# Reviewing mutations in an antibody Fv against ZapA

An arginine on a helix of the target is the landmark of this site, with several loops of the antibody gathered around it. The target is the cell division protein ZapA from Bacteroidales, and the binder is an antibody Fv. All structures and binding outcomes here are computed, and none is measured.

Target sequence: MNDKLKINLIIAGSSHTLFIKPEEEELIRKAAKLIEIKLANYTGRLGADKTKTQQDFLSMTALELSYAYLKMKESRDVDMLAQSIKELDEDLGGYLKND

Starting Fv: VH: QVQLQQSGAELVRAGSSVKMSCKASGYTFTDYDMNWVKQRPGQGLEWIGYIDPDSGSTSYNEKFKGKTTLTVDRSSSTAYMQLRSLTSEDAAVYFCARGGPRPFVWSTSRFASWGQGTTLTVSS VL: DIQMTQTTSSLSASLGDRVTISCRASQDVFYDLNWYQQKPDGTVKLLIYYAIFLHSGVPSRFSGSGSGTDYSLTISNLEHEDIATYFCQQNLSLSPTFGGGTKLEIK

Predicted structure:
Amino acid sequence: MNDKLKINLIIAGSSHTLFIKPEEEELIRKAAKLIEIKLANYTGRLGADKTKTQQDFLSMTALELSYAYLKMKESRDVDMLAQSIKELDEDLGGYLKND
Amino acid sequence: QVQLQQSGAELVRAGSSVKMSCKASGYTFTDYDMNWVKQRPGQGLEWIGYIDPDSGSTSYNEKFKGKTTLTVDRSSSTAYMQLRSLTSEDAAVYFCARGGPRPFVWSTSRFASWGQGTTLTVSS
Amino acid sequence: DIQMTQTTSSLSASLGDRVTISCRASQDVFYDLNWYQQKPDGTVKLLIYYAIFLHSGVPSRFSGSGSGTDYSLTISNLEHEDIATYFCQQNLSLSPTFGGGTKLEIK
Repeated sequence: MNDKLKINLIIAGSSHTLFIKPEEEELIRKAAKLIEIKLANYTGRLGADKTKTQQDFLSMTALELSYAYLKMKESRDVDMLAQSIKELDEDLGGYLKND
Repeated sequence: QVQLQQSGAELVRAGSSVKMSCKASGYTFTDYDMNWVKQRPGQGLEWIGYIDPDSGSTSYNEKFKGKTTLTVDRSSSTAYMQLRSLTSEDAAVYFCARGGPRPFVWSTSRFASWGQGTTLTVSS
Repeated sequence: DIQMTQTTSSLSASLGDRVTISCRASQDVFYDLNWYQQKPDGTVKLLIYYAIFLHSGVPSRFSGSGSGTDYSLTISNLEHEDIATYFCQQNLSLSPTFGGGTKLEIK
């Protein structure tokens, strides 16, 4: 059975062809939409500066989304460690208790 | 220490205009957009627009275009909002609010500092 | 415009309680959502930005959660100073919009 779906995405005026699992289509289309929204925001807020190009706005879009990803990942990693310490403390009868 | 000090309460006749101020201190005034927000009594918050104090460039919520003019005086680090053709619907508390630093659009509508508000009452 | 809805307009709770305030957006806002506190004297403060990050100086009993169109503000171990109205605000578009607010009272 062929599980691949061919889709076309327009991002920053460029067409991109992808072959994806059908169950991933919604998330991939949302990701493309998010890029377009952020690009439009940078273009709208900073477009009057004639020293800036579309490449600058795409770079700022990528920086924003990457920063958000890394910051969320950092937050998740701290939460996982805190839960592991709590589970170890309970196993050892409260030896490592902290509030 | 960031502070936004707004001008005092206003009582103004319907059909006339009012101009209120927001004096900024504790930061570089020209590095941050100044935003304005409306709150009618017992109501939520409504974004009016912003001004870039460095260039004088403005952006308005469509609902407030024609009603509102935003300006700045860089020498006194003061932002101004003028409302024209006042009606009872303009009676509200008006806040100035500073966003984040300008090249970072992701922070521009993160209003970390707010003025105390200016109450506008409109009389017949 | 992206519409922000807080269906609970007022909420009562006891000191020490855990309270959750909900916010729904008319479309996916991709975590680009802030929470504000307005005290009874009218003072407004930022609590949470990007749905989950605590603003500097805000007590850790405040936390944000959610995704897509549905977001929440949680206050654990409720204190007297938490008497306020709470607003969500989308930051996804260049024209930010606010929820209608949820007034929190302590019994």

Numbering runs sequentially along each chain and follows no antibody scheme. Binder residues are labelled heavy or light.

The arginine is target R45. At the start it forms a salt bridge with heavy D33 and a hydrogen bond with heavy T108, and lies against heavy Y50. Heavy V105 and W106, in CDR-H3, reach target Y42 and E64 respectively. The light chain covers target K30, L34, I37, K38 and N41 on one side, and A68, K71 and M72 on the other. Each mutant is built on and compared with the template, the best design so far.

## Heavy P103F + heavy W106D + light L92F

The predicted call on heavy P103F + heavy W106D + light L92F is a large loss of binding. In the template, heavy P103 grazes target Y42, L46 and M60, and heavy W106 rests against target E64. Light L92 lies on target I37 and makes a backbone hydrogen bond to N41.

The mutant finds no reliable placement, so its contacts cannot be read. Swapping a large ring for an acid beside target E64 could plausibly cause repulsion, but no mutation is isolated. The template stays.

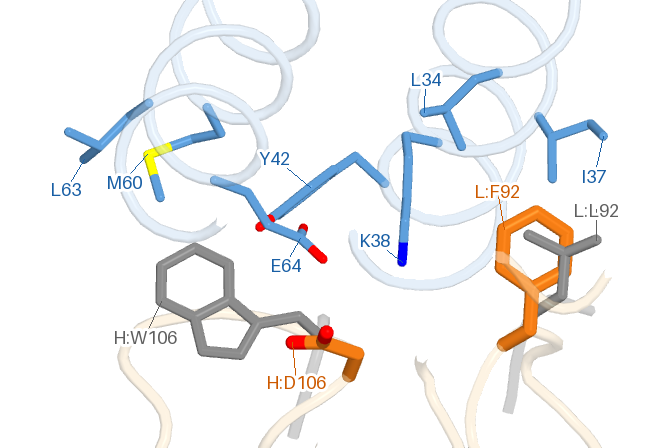
Light L92F and heavy W106D near target I37, K38, Y42 and E64, with old side chains in gray, new ones in orange and target residues in blue. Throughout, dashed lines are the polar contacts of just the one model drawn; the text follows the consensus of the predictions, so the two can differ.

## Light S93Y

Light S93Y leaves the Fv about an equally good binder in the prediction. The serine, in CDR-L3, only brushes target N41, while the tyrosine lies against target I37. Light L92 already covers that isoleucine, which may be why the ring adds little. It is not kept.

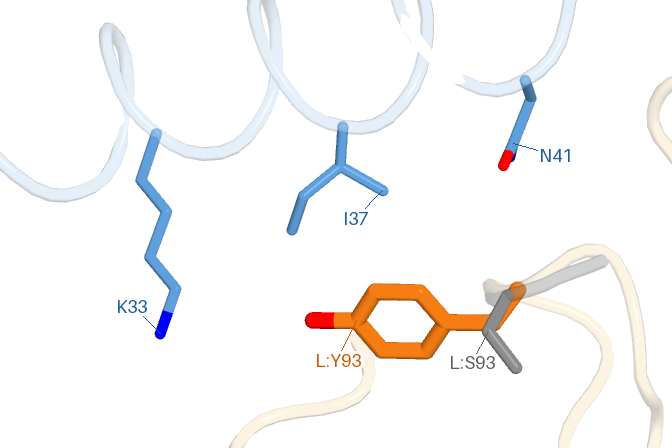
Light S93Y with target K33, I37 and N41.

## Heavy T108R + light F30M

In the heavy T108R + light F30M mutant, modelled binding is weaker than in the template. The hydrogen bond from heavy T108 to target R45 disappears, and the new arginine has no steady partner. The Fv adopts a different pose, with light M30 against target G44, whereas light F30 covers K30 and L34.

Either an added positive charge near target R45 or the loss of the CDR-L1 ring could unsettle the pose. Both mutations are dropped.

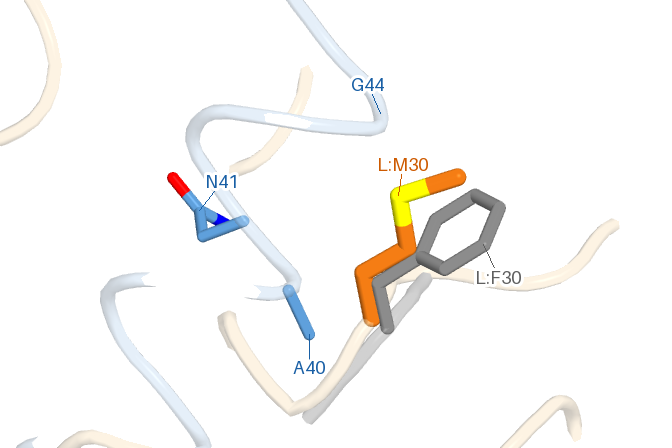
Light F30M with target A40, N41 and G44, the old binder laid onto the new pose.

## Light F53I

For binding to the target, light F53I is predicted to be roughly neutral. The phenylalanine in CDR-L2 spans target K71 and M72, and isoleucine keeps only K71. Heavy V105 also loses touch with target N41 and L46. Light Y50 and I52 still cover the methionine, perhaps making the ring dispensable. The template is unchanged.

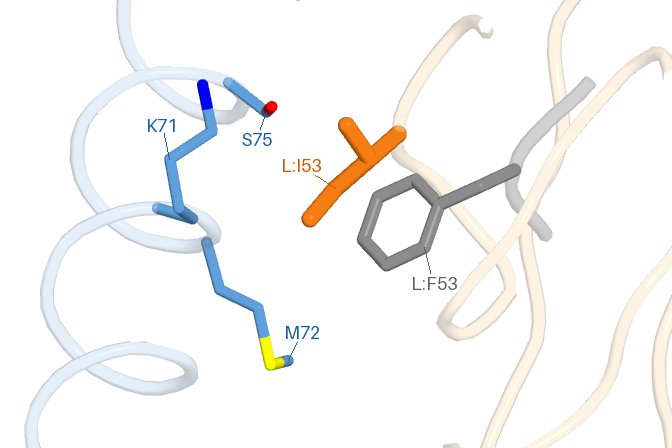
Light F53I with target K71, M72 and S75.

## Light Y49R

Carrying light Y49R, the Fv is expected to bind much like the template. This framework tyrosine only skims target K71, and the arginine makes no lasting contact, so little seems to be at stake. Elsewhere, heavy Y50 gains a hydrogen bond to target R45 and light F53 reaches S75, while heavy V105 leaves N41. The mutation is set aside.

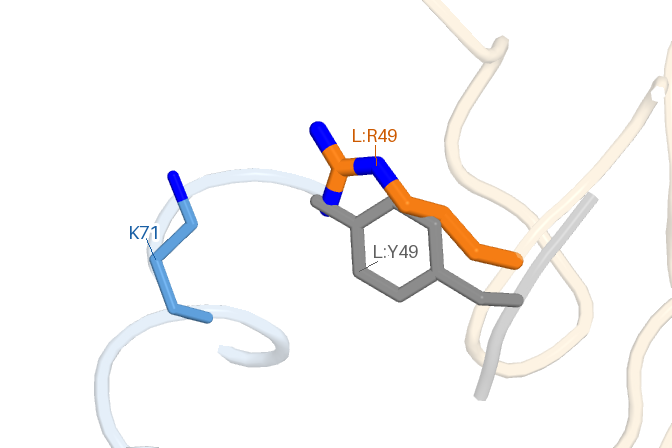
Light Y49R with target K71.

## Light Y31N + light S93L

Computed against the template, light Y31N + light S93L is positive for binding. Light Y31 lies against target M72, which the smaller asparagine hardly reaches. Light L93 is in faint contact with target I37 and N41, little more than the serine offers.

These local contacts do not explain the gain. Heavy W106 newly meets target Y67, so the benefit may come from how the Fv settles as a whole. Neither mutation can take sole credit, and both enter the template.

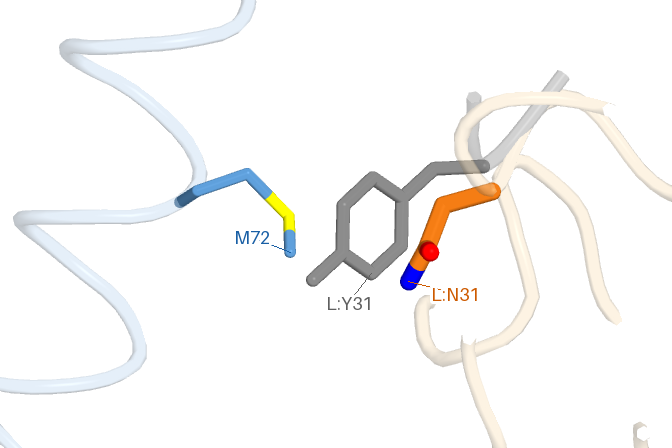
Light Y31N with target M72.

## Heavy Y50R + light L94I

For heavy Y50R + light L94I, the prediction is reduced binding. Heavy Y50, in CDR-H2, offers target R45 an aromatic surface, and the arginine replaces it with a nearby positive charge. Light L94 covers target N41 and G44, while isoleucine keeps only N41. Heavy W106 also loses target Y67.

Charge repulsion is a likely contributor, though the lost packing could matter too. Neither mutation is kept.

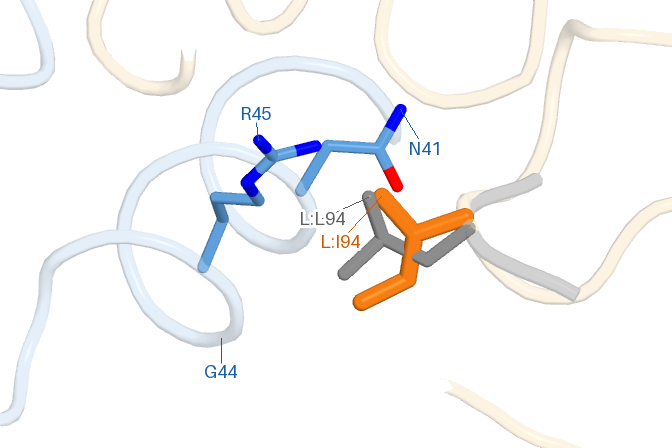
Light L94I with target N41, G44 and R45.

## Heavy V105L + heavy S109T + heavy A112E

Heavy V105L + heavy S109T + heavy A112E makes the Fv a stronger predicted binder. Leucine keeps the valine's contacts with target N41, Y42 and R45 and adds a backbone hydrogen bond to Y42. Its neighbour, heavy F104, now lies against target M60, E64 and Y67, although light L94 loses G44.

Heavy positions 109 and 112 have no steady target contact before or after. The leucine may seat CDR-H3 better, but the other two could also shape the loop. All three are carried forward.

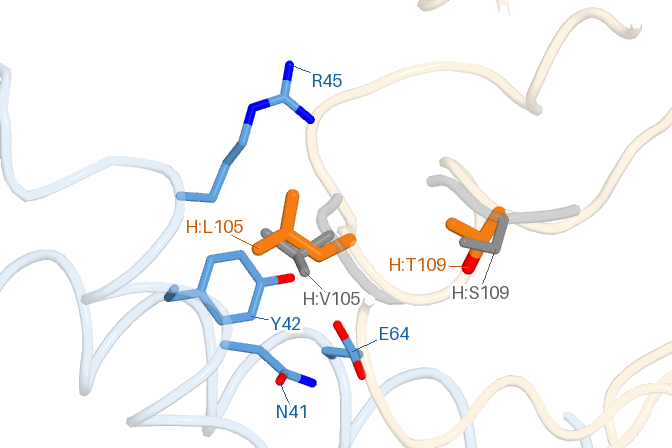
Heavy V105L and heavy S109T with target N41, Y42, R45 and E64.

## Heavy T108N + light Y50P

With heavy T108N + light Y50P, the computed association is weaker than the template's. Heavy T108 by now only grazes target R45, and asparagine does the same. Light Y50 covers target A68 and M72, whereas proline holds neither. Heavy W106 also loses target A68, while light F53 gains S75.

Uncovering this nonpolar patch seems the likelier cost, and proline may also distort CDR-L2. The pair is dropped.

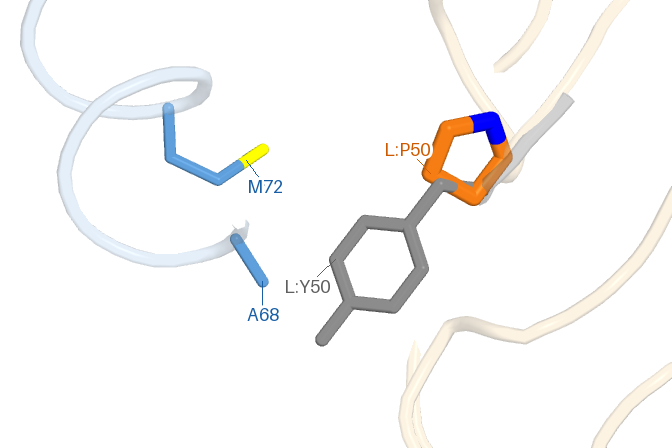
Light Y50P with target A68 and M72.

## Light I52L

Light I52L is close to neutral for predicted binding. Both side chains rest against target M72. They share size and nonpolar character, and the flexible methionine apparently accepts either shape. The template keeps isoleucine.

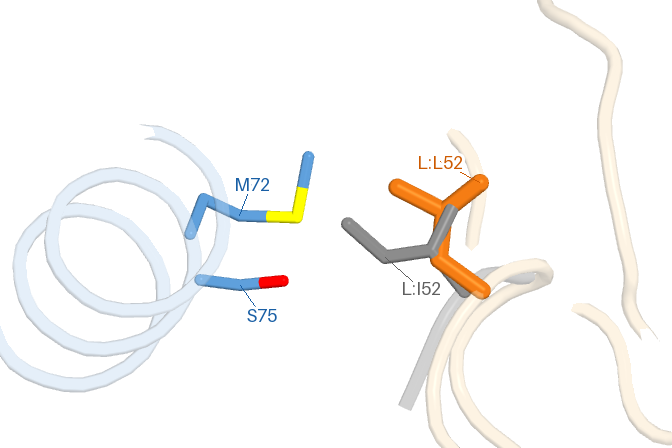
Light I52L with target M72 and S75.

## Heavy L105F

Carrying heavy L105F, the Fv binds worse than the template in the model. The ring still meets target N41, Y42 and R45, but the backbone hydrogen bond to Y42 is gone. Heavy F104 loses target E64, and heavy W106 loses A68.

This single mutation suggests that a bulky ring keeps its own contacts at the expense of the surrounding loop's fit. Leucine stays.

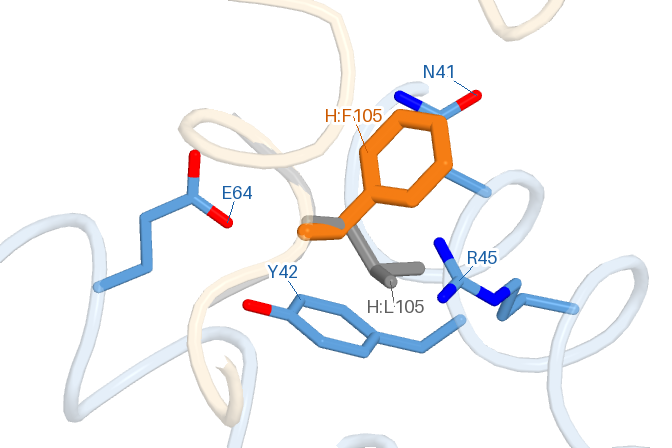
Heavy L105F with target N41, Y42, R45 and E64.

## Heavy P103F + light F53L

The computed outcome of heavy P103F + light F53L is essentially flat. Heavy P103 now sits against target M60, and phenylalanine only brushes Y42 and M60. Light L53 keeps target K71 and gives up M72, as isoleucine does there.

Neither is adopted. Tolerance of heavy P103F here suggests that the first mutant's large drop owes more to heavy W106D or light L92F, although the template differs.

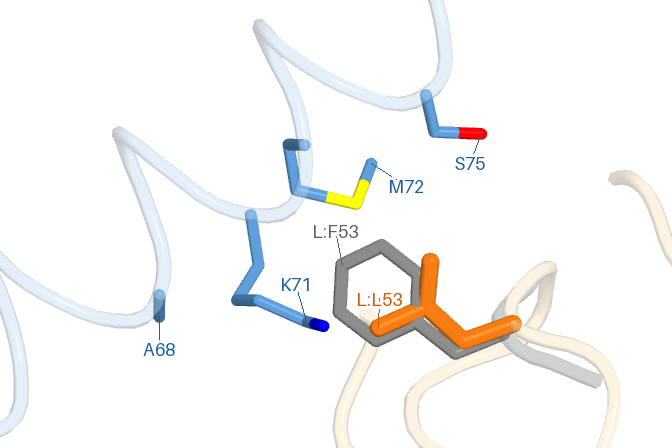
Light F53L with target A68, K71, M72 and S75.

## Heavy L105I + heavy T109Q + light I52V

The predicted call on heavy L105I + heavy T109Q + light I52V is little change in binding. Heavy I105 keeps the backbone hydrogen bond to target Y42, but its packing moves from N41, Y42 and R45 to L63 and Y67. Heavy Q109 reaches target R45, where threonine has no steady contact, and the shorter light V52 hardly reaches M72.

Light L94 regains target G44, while a salt bridge that the template makes between heavy D52 and target R45 is lost. Gains and losses may cancel, and the template stands.

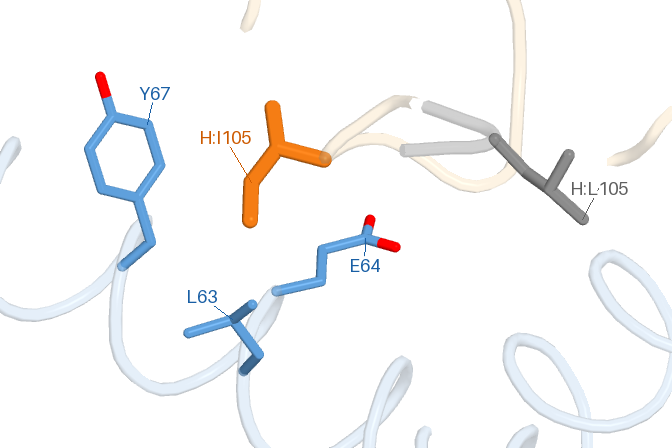
Heavy L105I with target L63, E64 and Y67, the old binder laid onto the new pose.

## Heavy D33K + heavy L105Y + light Y50I

Heavy D33K + heavy L105Y + light Y50I leaves a far weaker binder in the prediction. Reversing the charge at heavy D33, in CDR-H1, removes its salt bridge to target R45. Heavy Y105 abandons target N41, Y42 and R45 for a hydrogen bond to K52, and light I50 no longer holds A68 or M72.

The pose shifts, and heavy Y50 and D52 also lose target R45. Heavy W106 gains target Y42, M60 and a hydrogen bond to E64, evidently without compensating. With several anchors disturbed together, no one mutation can be blamed. None is kept.

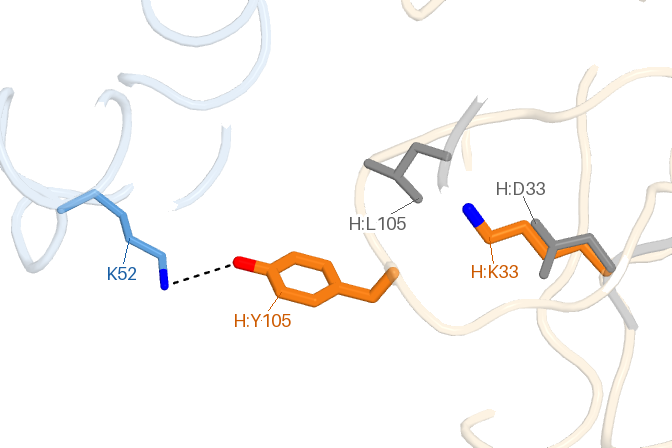
Heavy L105Y and heavy D33K with target K52, the old binder laid onto the new pose.

## Light F30D + light I52V

In the light F30D + light I52V mutant, predicted binding is much weaker than in the template. Light D30 still touches target L34 but loses the ring's contact with K30 and forms no salt bridge in its place. Light V52 stays against target M72, and light F53 gains S75.

Since the valine is tolerated in an earlier combination, suspicion falls on the aspartate, a poor partner for leucine and for the hydrocarbon stem of lysine. The template stays.

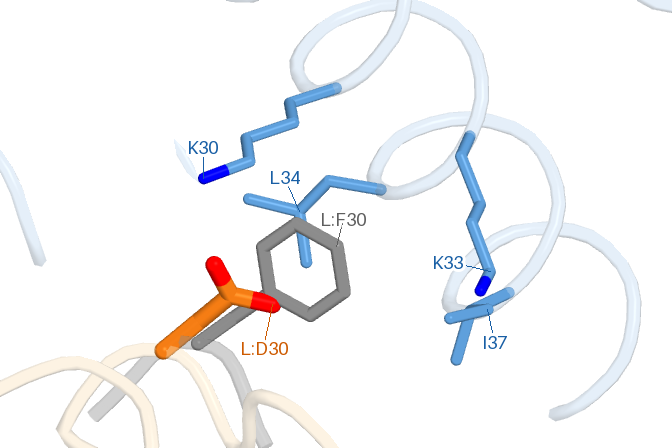
Light F30D with target K30, K33, L34 and I37.

## Light D32Y

For binding to the target, light D32Y is predicted to be beneficial. The aspartate, in CDR-L1, makes a salt bridge with target K38 but also sits close to the negative E64. Tyrosine lies along K38 and hydrogen-bonds to E64, so a neutral side chain engages both charges. Relief of repulsion and added packing probably outweigh the lost salt bridge.

Heavy P103 gains target L46, and heavy W106 gains K71. Target R45 loses its salt bridge with heavy D52, but also an unfavorable neighbour in heavy R102. The mutation joins the template.

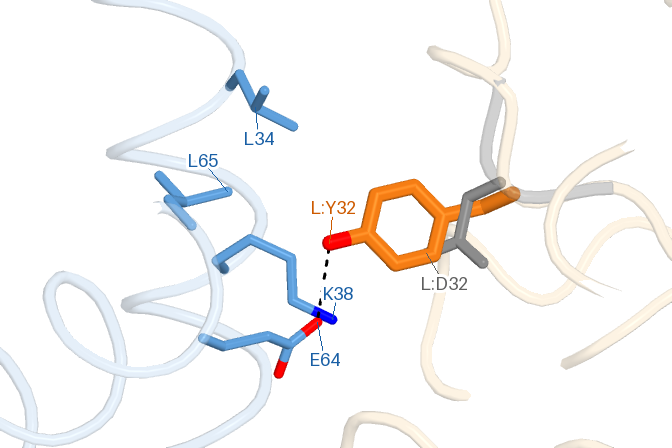
Light D32Y with target L34, K38, E64 and L65.

## The resulting design

The best design carries heavy V105L + S109T + A112E and light Y31N + D32Y + S93L. It is predicted to bind far better than the start, with a confidently modelled interface.

Final Fv: VH: QVQLQQSGAELVRAGSSVKMSCKASGYTFTDYDMNWVKQRPGQGLEWIGYIDPDSGSTSYNEKFKGKTTLTVDRSSSTAYMQLRSLTSEDAAVYFCARGGPRPFLWSTTRFESWGQGTTLTVSS VL: DIQMTQTTSSLSASLGDRVTISCRASQDVFNYLNWYQQKPDGTVKLLIYYAIFLHSGVPSRFSGSGSGTDYSLTISNLEHEDIATYFCQQNLLLSPTFGGGTKLEIK

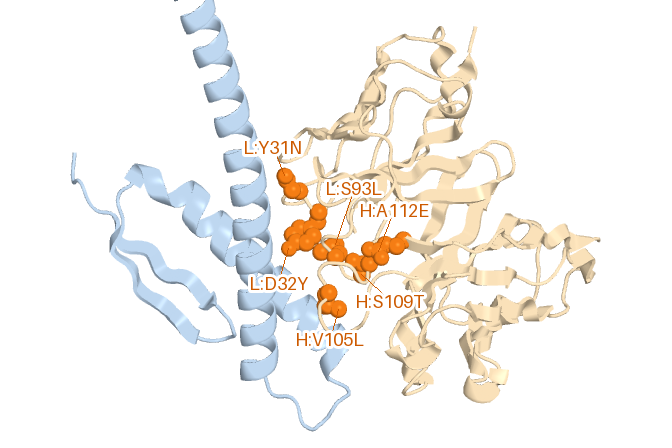
The whole final complex, with the target in pale blue, the binder in pale orange and side chains that differ from the start as orange spheres.

## What this target wants from a binder

The predictions favor an acid and an aromatic ring around target R45, supplied by heavy D33 and Y50. In CDR-H3 they favor an aliphatic residue at heavy 105, leucine here, with a backbone hydrogen bond to target Y42. Flanking it, the rings of heavy F104 and W106 together cover target L63, E64, Y67, A68 and K71.

In the light chain, the clearest preference is tyrosine at position 32, between target K38 and E64. Light F30 supplies a ring for target K30 and L34, and light Y50 supplies one for A68 and M72, though the evidence for both comes from combined mutations. Light D28 pairs with target K30, and light L92 and L94 flank N41, but these are little tested. Light 49, 52 and 53 tolerate the substitutions tried singly.

The predictions argue against rings at heavy 105 and an acid beside target E64. Less directly, they argue against positive charges near target R45 and against removing the rings at heavy 106, light 30 and light 50. An added contact is not enough by itself, and a salt bridge can be worth giving up when its charge clashes with the next target residue.